The binder covered an exposed strand edge on an SCP domain-containing protein from Peronosporaceae, together with a tyrosine-bearing loop on one side and a tryptophan-bearing helix on the other. All structures here were computed, so every effect on binding is a prediction and none is a measurement.

Target sequence: MAQANQNAAALLARVNKERAAHGLKPVCSNKKLQAAAERHVKDQSKTDYISDTGTDDSNPETRVTDAGYKWQSVSEAIDAGNANADAVVDWWMRNEARETILGKYTMAGSAYAYNPNTYSKHTWVQVFATGSSEACDA

Starting minibinder, 84 residues: MITLVVNFEKKVSKSKIPLPKNGKSIPPSYDPDDPNILKAPSAVIYELESKEELKEIQEKVIKLGKKYPELGISFNLVSKKEPQ

The two are predicted to dock like this:
Amino acid sequence: MAQANQNAAALLARVNKERAAHGLKPVCSNKKLQAAAERHVKDQSKTDYISDTGTDDSNPETRVTDAGYKWQSVSEAIDAGNANADAVVDWWMRNEARETILGKYTMAGSAYAYNPNTYSKHTWVQVFATGSSEACDA
Amino acid sequence: MITLVVNFEKKVSKSKIPLPKNGKSIPPSYDPDDPNILKAPSAVIYELESKEELKEIQEKVIKLGKKYPELGISFNLVSKKEPQ
Repeated sequence: MAQANQNAAALLARVNKERAAHGLKPVCSNKKLQAAAERHVKDQSKTDYISDTGTDDSNPETRVTDAGYKWQSVSEAIDAGNANADAVVDWWMRNEARETILGKYTMAGSAYAYNPNTYSKHTWVQVFATGSSEACDA
Repeated sequence: MITLVVNFEKKVSKSKIPLPKNGKSIPPSYDPDDPNILKAPSAVIYELESKEELKEIQEKVIKLGKKYPELGISFNLVSKKEPQ
């Protein structure tokens, strides 16, 4: 519980460090996006396999909509197998996720889950979005 | 389109590893001032059409990762929704 919250916060902080290094504004936390990320990370940590499609047939945009967030754009990055947020973001910055990390988004939701019974054990989900009627958490 | 990235934490020769076909290899990166310093190991990117294909690729890669634990495999997956 506390470890999952610490890891989610570390993920957001490290993403924002990368964005600052590239001259971008930080993405702020939004509780609806966090709920969408938590839903998906818990779903995906149950098995060895990750997908952007939930076991309930949800997609990144439907999970964000279901959480009550009125989005104009959504993206989602998933990592499985890395034990800490720095490693997660290091890998994202080296592959196709880089465009998402440095993307034109204003808000994010961050989540982490641990399952020792799976191959990867560690699962991370970062949801990014822009929604003009939505607000950063206080 | 589904983009799956398979990351290999350790420096290994992949020529003898029967990775699933049609992946795009990302070479290891080295320090630009010292080519003997490995900054990051390699990855393979798979562009996939369906969740069924995504599961198949992961099954094959996990089987290889269990057989060759020195590969240090991790997975990344990225999804985007076009603006409305």

The binder's fourth strand paired with the target's strand through backbone hydrogen bonds, while its helix lay against target Tyr49 and Tyr119. Each variant was made from the best binder so far, called the incumbent, and compared with it.

## Variant 1: Positions 77 and 80

The fourth strand received Leu77 to Ile and Lys80 to Ser. The leucine had nestled against target Ile50, Ser51, Asp52 and Ile78, and the lysine had formed a salt bridge with target Glu99. With these substitutions, the predicted association seemed to hold, and the starting design remained the incumbent.

Isoleucine kept the leucine's contacts, as might be expected of an equally sized hydrophobic residue. Serine lost the salt bridge, which appeared dispensable in this setting.

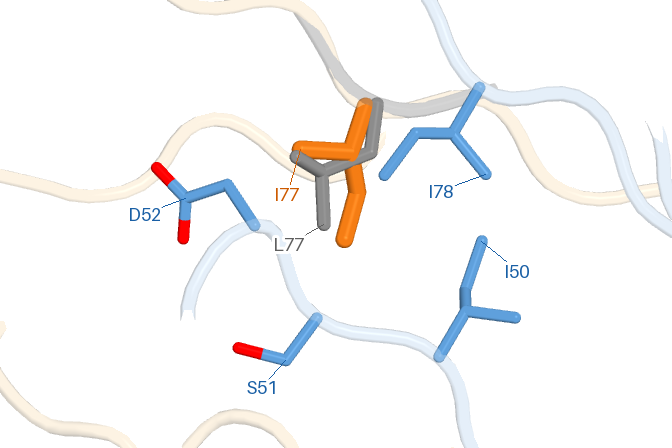
Leu77 to Ile, with the old side chain gray, the new one orange, and target Ile50, Ser51, Asp52 and Ile78 blue. The close-ups each come from a single predicted structure, whose polar contacts are dashed; a bond that most other predictions lack is treated as absent in the text.

## Variant 2: Positions 59 and 79

Glu59 to Gln changed a helix residue resting on target Tyr49, and Ser79 to Ile changed a strand residue hydrogen-bonded to target Asp52 and the backbone of target Glu76. The sequence containing both was predicted to bind far more loosely.

Gln59 left the tyrosine, Ile79 lost both hydrogen bonds, and binder Lys81 lost its backbone pairing with target Val74. A branched, nonpolar group beside the aspartate may have pried the strands apart, although the two substitutions were not separated.

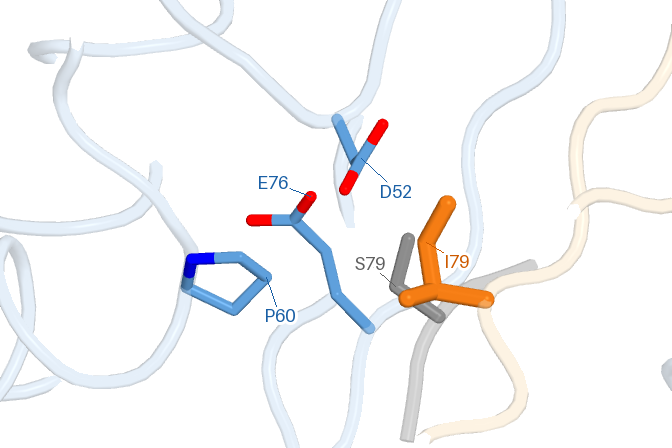
Ser79 to Ile, with target Asp52, Pro60 and Glu76.

## Variant 3: Positions 40 and 41

Ala40 to Leu and Pro41 to Leu altered a loop where both residues had touched target Arg94, and the proline also target Trp91. Binding was modelled for the pair, which helped, and this variant became the incumbent.

Neither leucine made lasting contact with the target, while distant binder Pro83 settled against target Trp71. These contacts did not readily explain the gain.

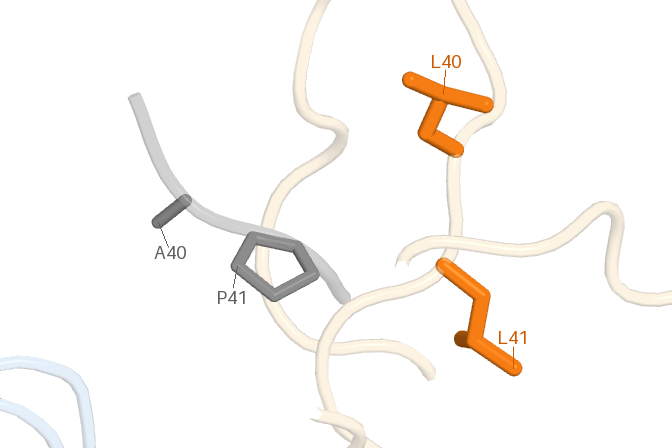
Ala40 to Leu and Pro41 to Leu, with the old binder laid onto the new pose.

## Variant 4: Positions 19, 41, 76 and 77

Leu19 to Gly and Leu41 to Pro changed loop residues with no stable target partner. Asn76 to Glu replaced a residue hydrogen-bonded to target Asp79 and Asn95, and Leu77 to Met replaced one lying against target Ile50, Ser51 and Asp52. Together they improved predicted binding, and all four were carried forward.

Pro41 met target Trp91 and Arg94, Met77 preserved the leucine's contacts, and binder Phe75 reached target Ile50. Binder Glu76 kept the bond to target Asn95 but put a negative charge near target Asp79. Better packing may have outweighed that repulsion, though no single substitution could be credited.

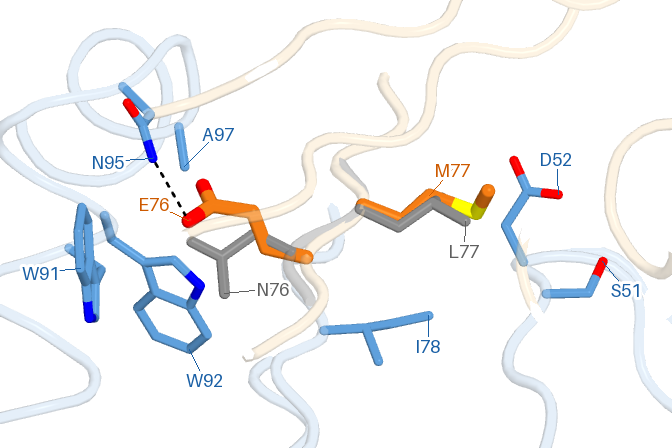
Leu77 to Met and Asn76 to Glu, with target residues including Ser51, Asp52, Trp92 and Asn95.

## Variant 5: Positions 7, 73, 74 and 77

This variant combined Asn7 to Pro, Ile73 to Phe, Ser74 to Pro and Met77 to Thr. On the target, the asparagine had touched Trp91 and Asn95, the isoleucine had grazed Gly81 and Tyr119, the serine had bonded to Asn82, and the methionine had met the Ile50 loop. With these changes, the modelled association seemed to deteriorate sharply.

No reliable binding arrangement emerged. Proline lacks a backbone amide hydrogen, so placing it in two strands plausibly disrupted the binder's sheet.

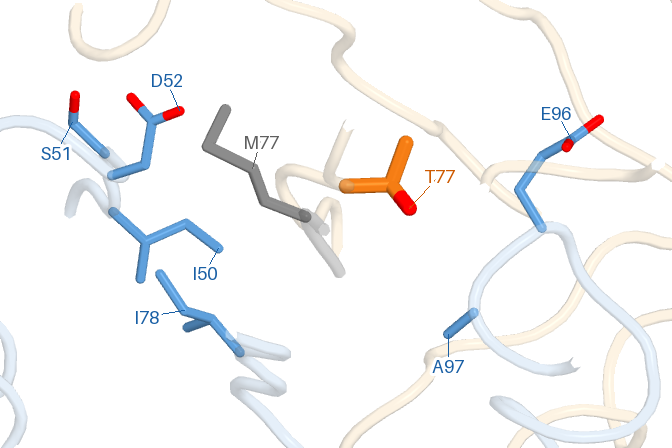
Met77 to Thr, laid onto the incumbent's pose, with target residues including Ile50, Ser51, Asp52 and Ile78.

## Variant 6: Positions 25, 38, 59 and 76

Ser25 to Ile and Leu38 to Val changed residues without regular target contacts. Glu59 to Asp lay against target Tyr49, and Glu76 to Gln beside target Asp79, Trp92 and Asn95. The resulting sequence was predicted to bind about as tightly as the incumbent, which stayed.

Asp59 hydrogen-bonded to the tyrosine, and Gln76 to target Asp79, Asn95 and the Val88 backbone. Relieving the charge repulsion brought no net gain, perhaps because hydrogen bonds from binder Asn7 and Ser79 were lost.

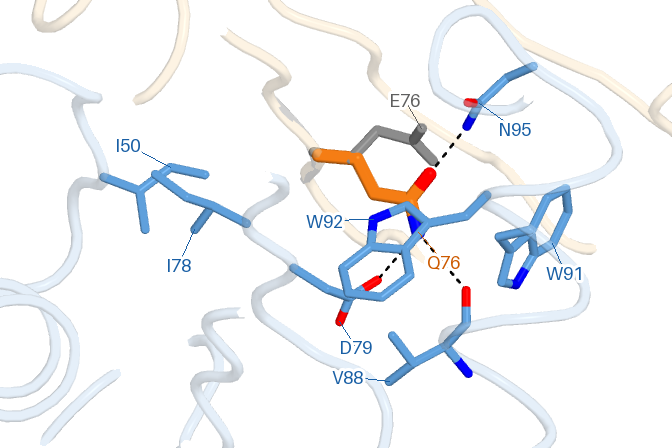
Glu76 to Gln, with target residues including Asp79, Val88, Trp91, Trp92 and Asn95.

## Variant 7: Positions 8, 9, 76 and 77

Phe8 to Ile and Glu9 to Lys altered residues that had brushed target Trp91. They came with Glu76 to Gln, beside target Asp79, and Met77 to Ile, against the target's Ile50 loop. Binding was computed for the combination, which hurt it badly.

Gln76 bonded as before, Ile77 retained the packing, Lys9 bonded to target Asn82, and Ile8 had no lasting partner. Since Gln76 and Ile77 had each appeared in tolerated variants, suspicion fell on positions 8 and 9 or the combination, but the contacts offered no clear cause.

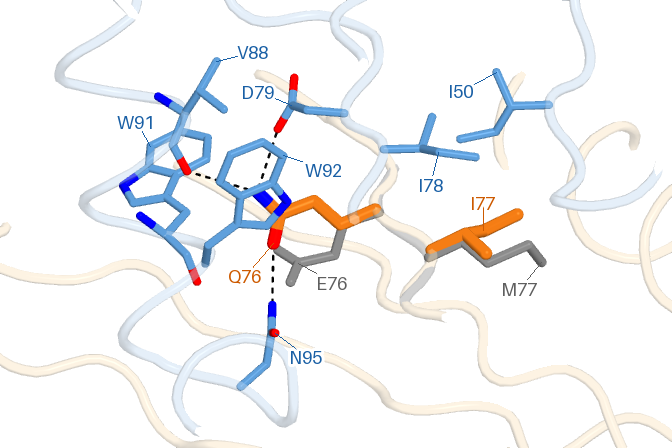
Glu76 to Gln and Met77 to Ile, with target residues including Ile50, Ile78, Asp79 and Trp92.

## Variant 8: Positions 55 and 65

The binder's helix received Lys55 to Ala and Gly65 to Glu. The lysine had leaned on target Tyr49, and the glycine had just reached target Tyr119. The pair greatly weakened predicted binding.

The binder could not be placed with confidence. Alanine may have removed useful packing on the tyrosine ring, or glutamate may have crowded a spot that previously held no side chain.

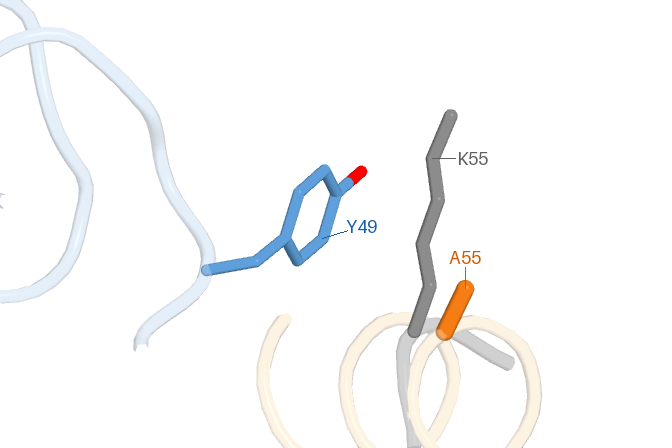
Lys55 to Ala, laid onto the incumbent's pose, with target Tyr49.

## Variant 9: Positions 8, 80, 83 and 84

The substitutions were Phe8 to Lys, Lys80 to Gln, Pro83 to Ala and Gln84 to Tyr. Lys80 had paired with target Glu99, Phe8 and Pro83 had skimmed target Trp91 and Gln72 respectively, and Gln84 had no regular partner. With these four, the predicted association seemed to deteriorate severely.

The complex was too uncertain to assign contacts. Losing the salt bridge had been tolerated in variant 1, so another cause seemed likely, possibly a role for Phe8 in the binder's own fold.

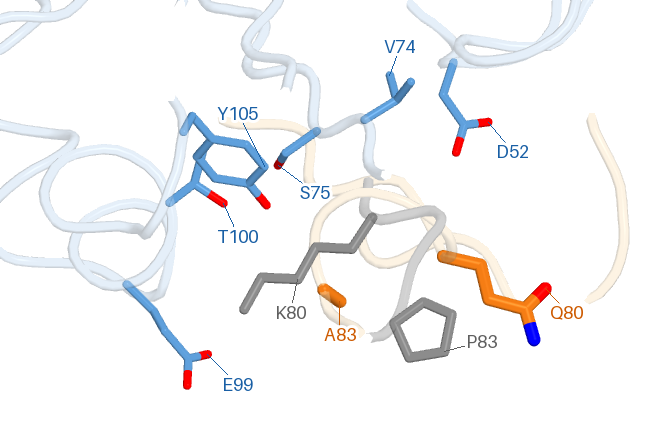
Lys80 to Gln and Pro83 to Ala, laid onto the incumbent's pose, with target residues including Val74, Ser75 and Glu99.

## Variant 10: Positions 7, 54, 74 and 80

Asn7 to Ser, Leu54 to Asp, Ser74 to Gly and Lys80 to Arg replaced residues whose target partners included Asn95, Ser51, Asn82 and Glu99, respectively. The sequence containing them was expected to bind more loosely.

Arg80 kept the salt bridge and added hydrogen bonds, but Ser7 and Gly74 lacked those of their predecessors. Asp54 bonded to target Tyr49, while binder Glu59 and Ile62 came off that ring. The new polar contacts apparently failed to repay these losses.

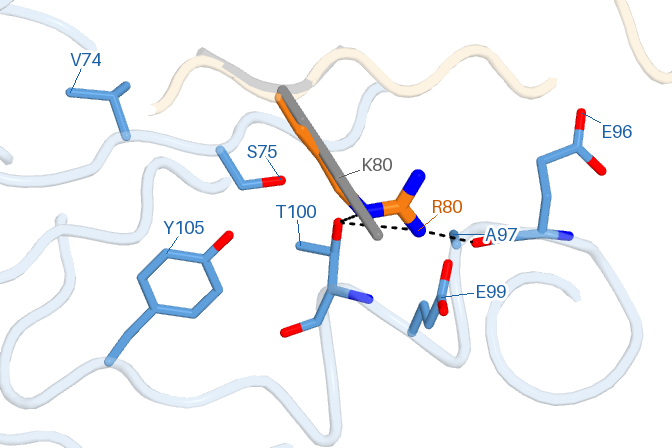
Lys80 to Arg, with target residues including Glu96, Glu99 and Thr100.

## Variant 11: Positions 41, 59, 76 and 77

Pro41 to Gly changed the loop contact with target Trp91 and Arg94. Glu59 to Asp, Glu76 to Thr and Met77 to Leu changed residues touching target Tyr49, Asn95 and Ile50, respectively. Binding was modelled for this set, which hurt it.

Asp59, Thr76 and Leu77 kept those partners, but Gly41 hardly reached the target, and binder Phe75 left target Ile50. Because Leu41 had done well without contacts, added loop flexibility was a likelier contributor than lost proline packing.

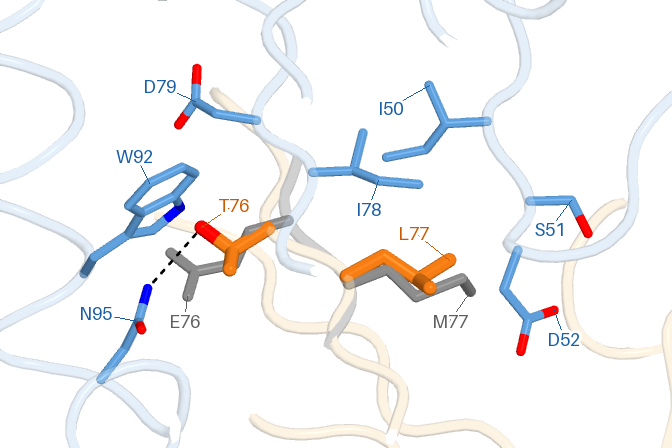
Met77 to Leu and Glu76 to Thr, with target residues including Ile50, Ile78, Trp92 and Asn95.

## Variant 12: Positions 4 and 79

Leu4 to Tyr enlarged a first-strand residue at the fringe of target Ile50, and Ser79 to Asn enlarged one bonded to target Asp52. The two weakened predicted binding.

Tyr4 rested on that isoleucine, while binder Phe75 lost contact with it. Asn79 kept the serine's bonds and also touched target Pro60. The tyrosine may have displaced the phenylalanine, or the asparagine may have been a tight fit.

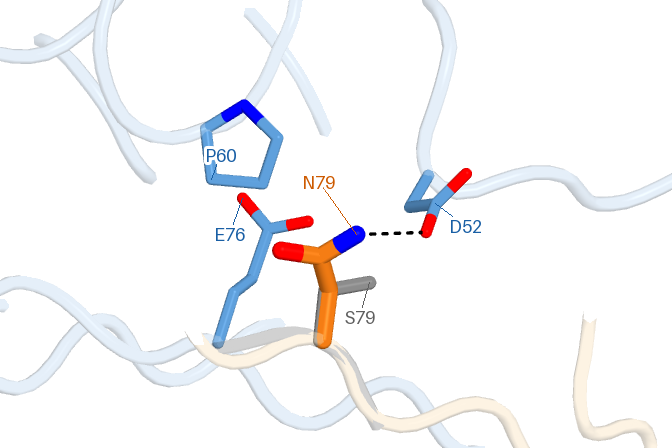
Ser79 to Asn, with target Asp52, Pro60 and Glu76.

## Variant 13: Positions 7, 51, 75 and 76

Asn7 to Leu and Glu76 to Trp replaced hydrogen-bond partners of target Asn95. Lys51 to His changed a contact with target Thr53, and Phe75 to Leu one with target Ile50 and Tyr119. With these substitutions, the computed association seemed to deteriorate greatly.

His51 bonded to target Asp52 and Thr53. Leu7 and Trp76 lay against target Trp91 and Trp92, respectively, but neither bonded to target Asn95, and Leu75 kept only its backbone pairing. Lost polar bonds and lost aromatic packing may both have contributed.

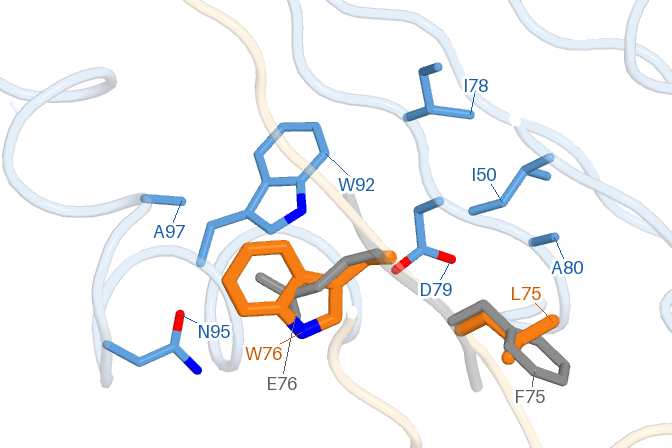
Glu76 to Trp and Phe75 to Leu, with target residues including Ile50, Asp79, Trp92 and Asn95.

## Variant 14: Positions 7 and 58

Asn7 to Leu, beside target Trp91 and Asn95, came with Gln58 to Val. The glutamine had touched target Tyr49 and hydrogen-bonded to the backbone of target Ile50. This sequence was predicted to bind much more loosely.

No trustworthy pose was found. Valine cannot make that side-chain bond and suits helices poorly, which offered one explanation, though Leu7 could also have been responsible.

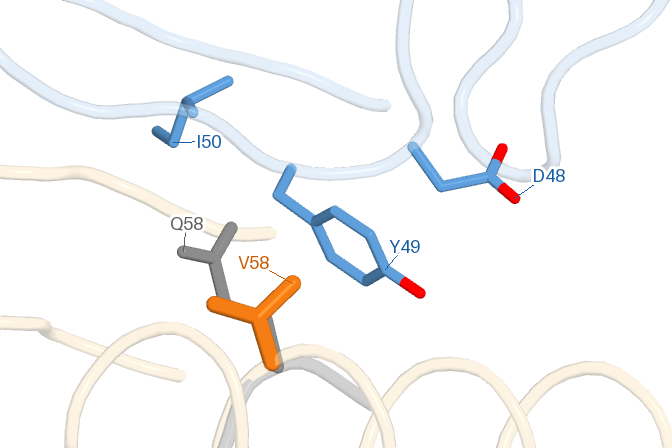
Gln58 to Val, laid onto the incumbent's pose, with target Asp48, Tyr49 and Ile50.

## Variant 15: Positions 8, 9, 59 and 74

Phe8 to Lys and Glu9 to Asp changed marginal contacts with target Trp91. Glu59 to Lys faced target Tyr49, and Ser74 to Ala replaced a partner of target Gly81 and Asn82. Binding was computed for the four, which hurt it.

Lys8 and Asp9 had no lasting contacts, Lys59 stayed on the tyrosine, and Ala74 touched only target Gly81. Losing the serine's hydroxyl plausibly mattered, as might losing Phe8 or the bond from binder Asn7 to target Asn95.

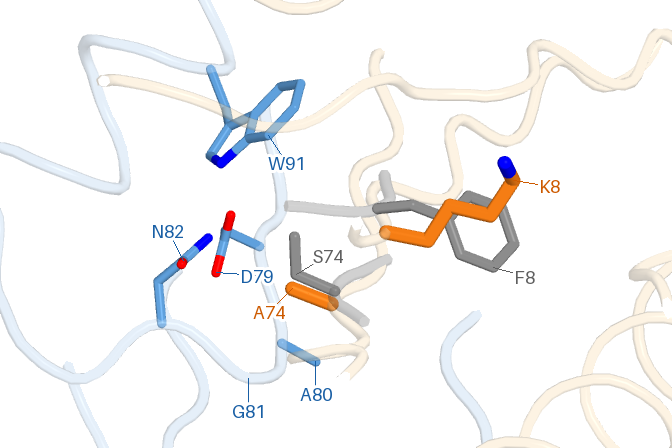
Ser74 to Ala and Phe8 to Lys, with target residues including Gly81, Asn82 and Trp91.

## Variant 16: Positions 5, 7, 74 and 75

Val5 to Gln and Asn7 to Leu altered neighbors of target Asn95. Ser74 to Leu replaced a partner of target Asn82, and Phe75 to Lys replaced the ring touching target Ile50 and Tyr119. Together they drastically weakened predicted binding.

The binder's placement was unresolved. Putting a charge at a hydrophobic contact while removing nearby hydrogen-bonding groups was a plausible cause.

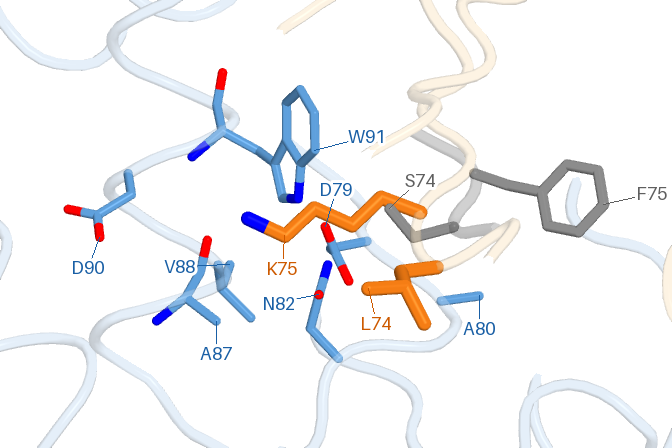
Phe75 to Lys and Ser74 to Leu, laid onto the incumbent's pose, with target residues including Asp79, Ala80 and Asn82.

## The final design and its interface

The best predicted binder was variant 4, which differed from the start by Leu19 to Gly, Ala40 to Leu, Asn76 to Glu and Leu77 to Met.

Final sequence: MITLVVNFEKKVSKSKIPGPKNGKSIPPSYDPDDPNILKLPSAVIYELESKEELKEIQEKVIKLGKKYPELGISFEMVSKKEPQ

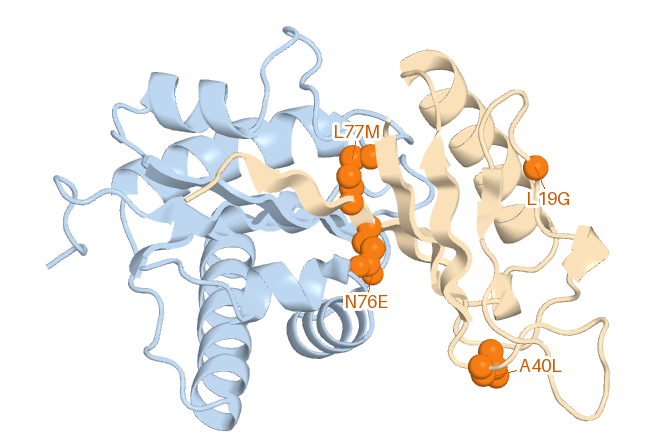
The final complex, with the target pale blue, the binder pale orange, and side chains that differ from the start as orange spheres.

Because substitutions always came in groups, preferences at single positions remained inferences. The predictions favored a binder strand, spanning positions 74 to 81, paired with the target's edge. It carried small hydroxyl side chains at 74 and 79 for target Asn82 and Asp52, an aromatic ring at 75, and a hydrophobic methionine, leucine or isoleucine at 77. Position 76 accepted glutamate, glutamine or asparagine, each bonding to target Asn95, while the salt bridge from position 80 seemed optional.

On either side of that strand, the predictions favored keeping binder Lys55, Gln58 and Ile62 around target Tyr49, and binder Asn7 and Phe8 near target Trp91. They disfavored variants with prolines in the strands, larger residues at 79, new charges at 8, 54, 65 or 75, or nonpolar replacements for the hydrogen-bonding side chains at 7, 58 and 74.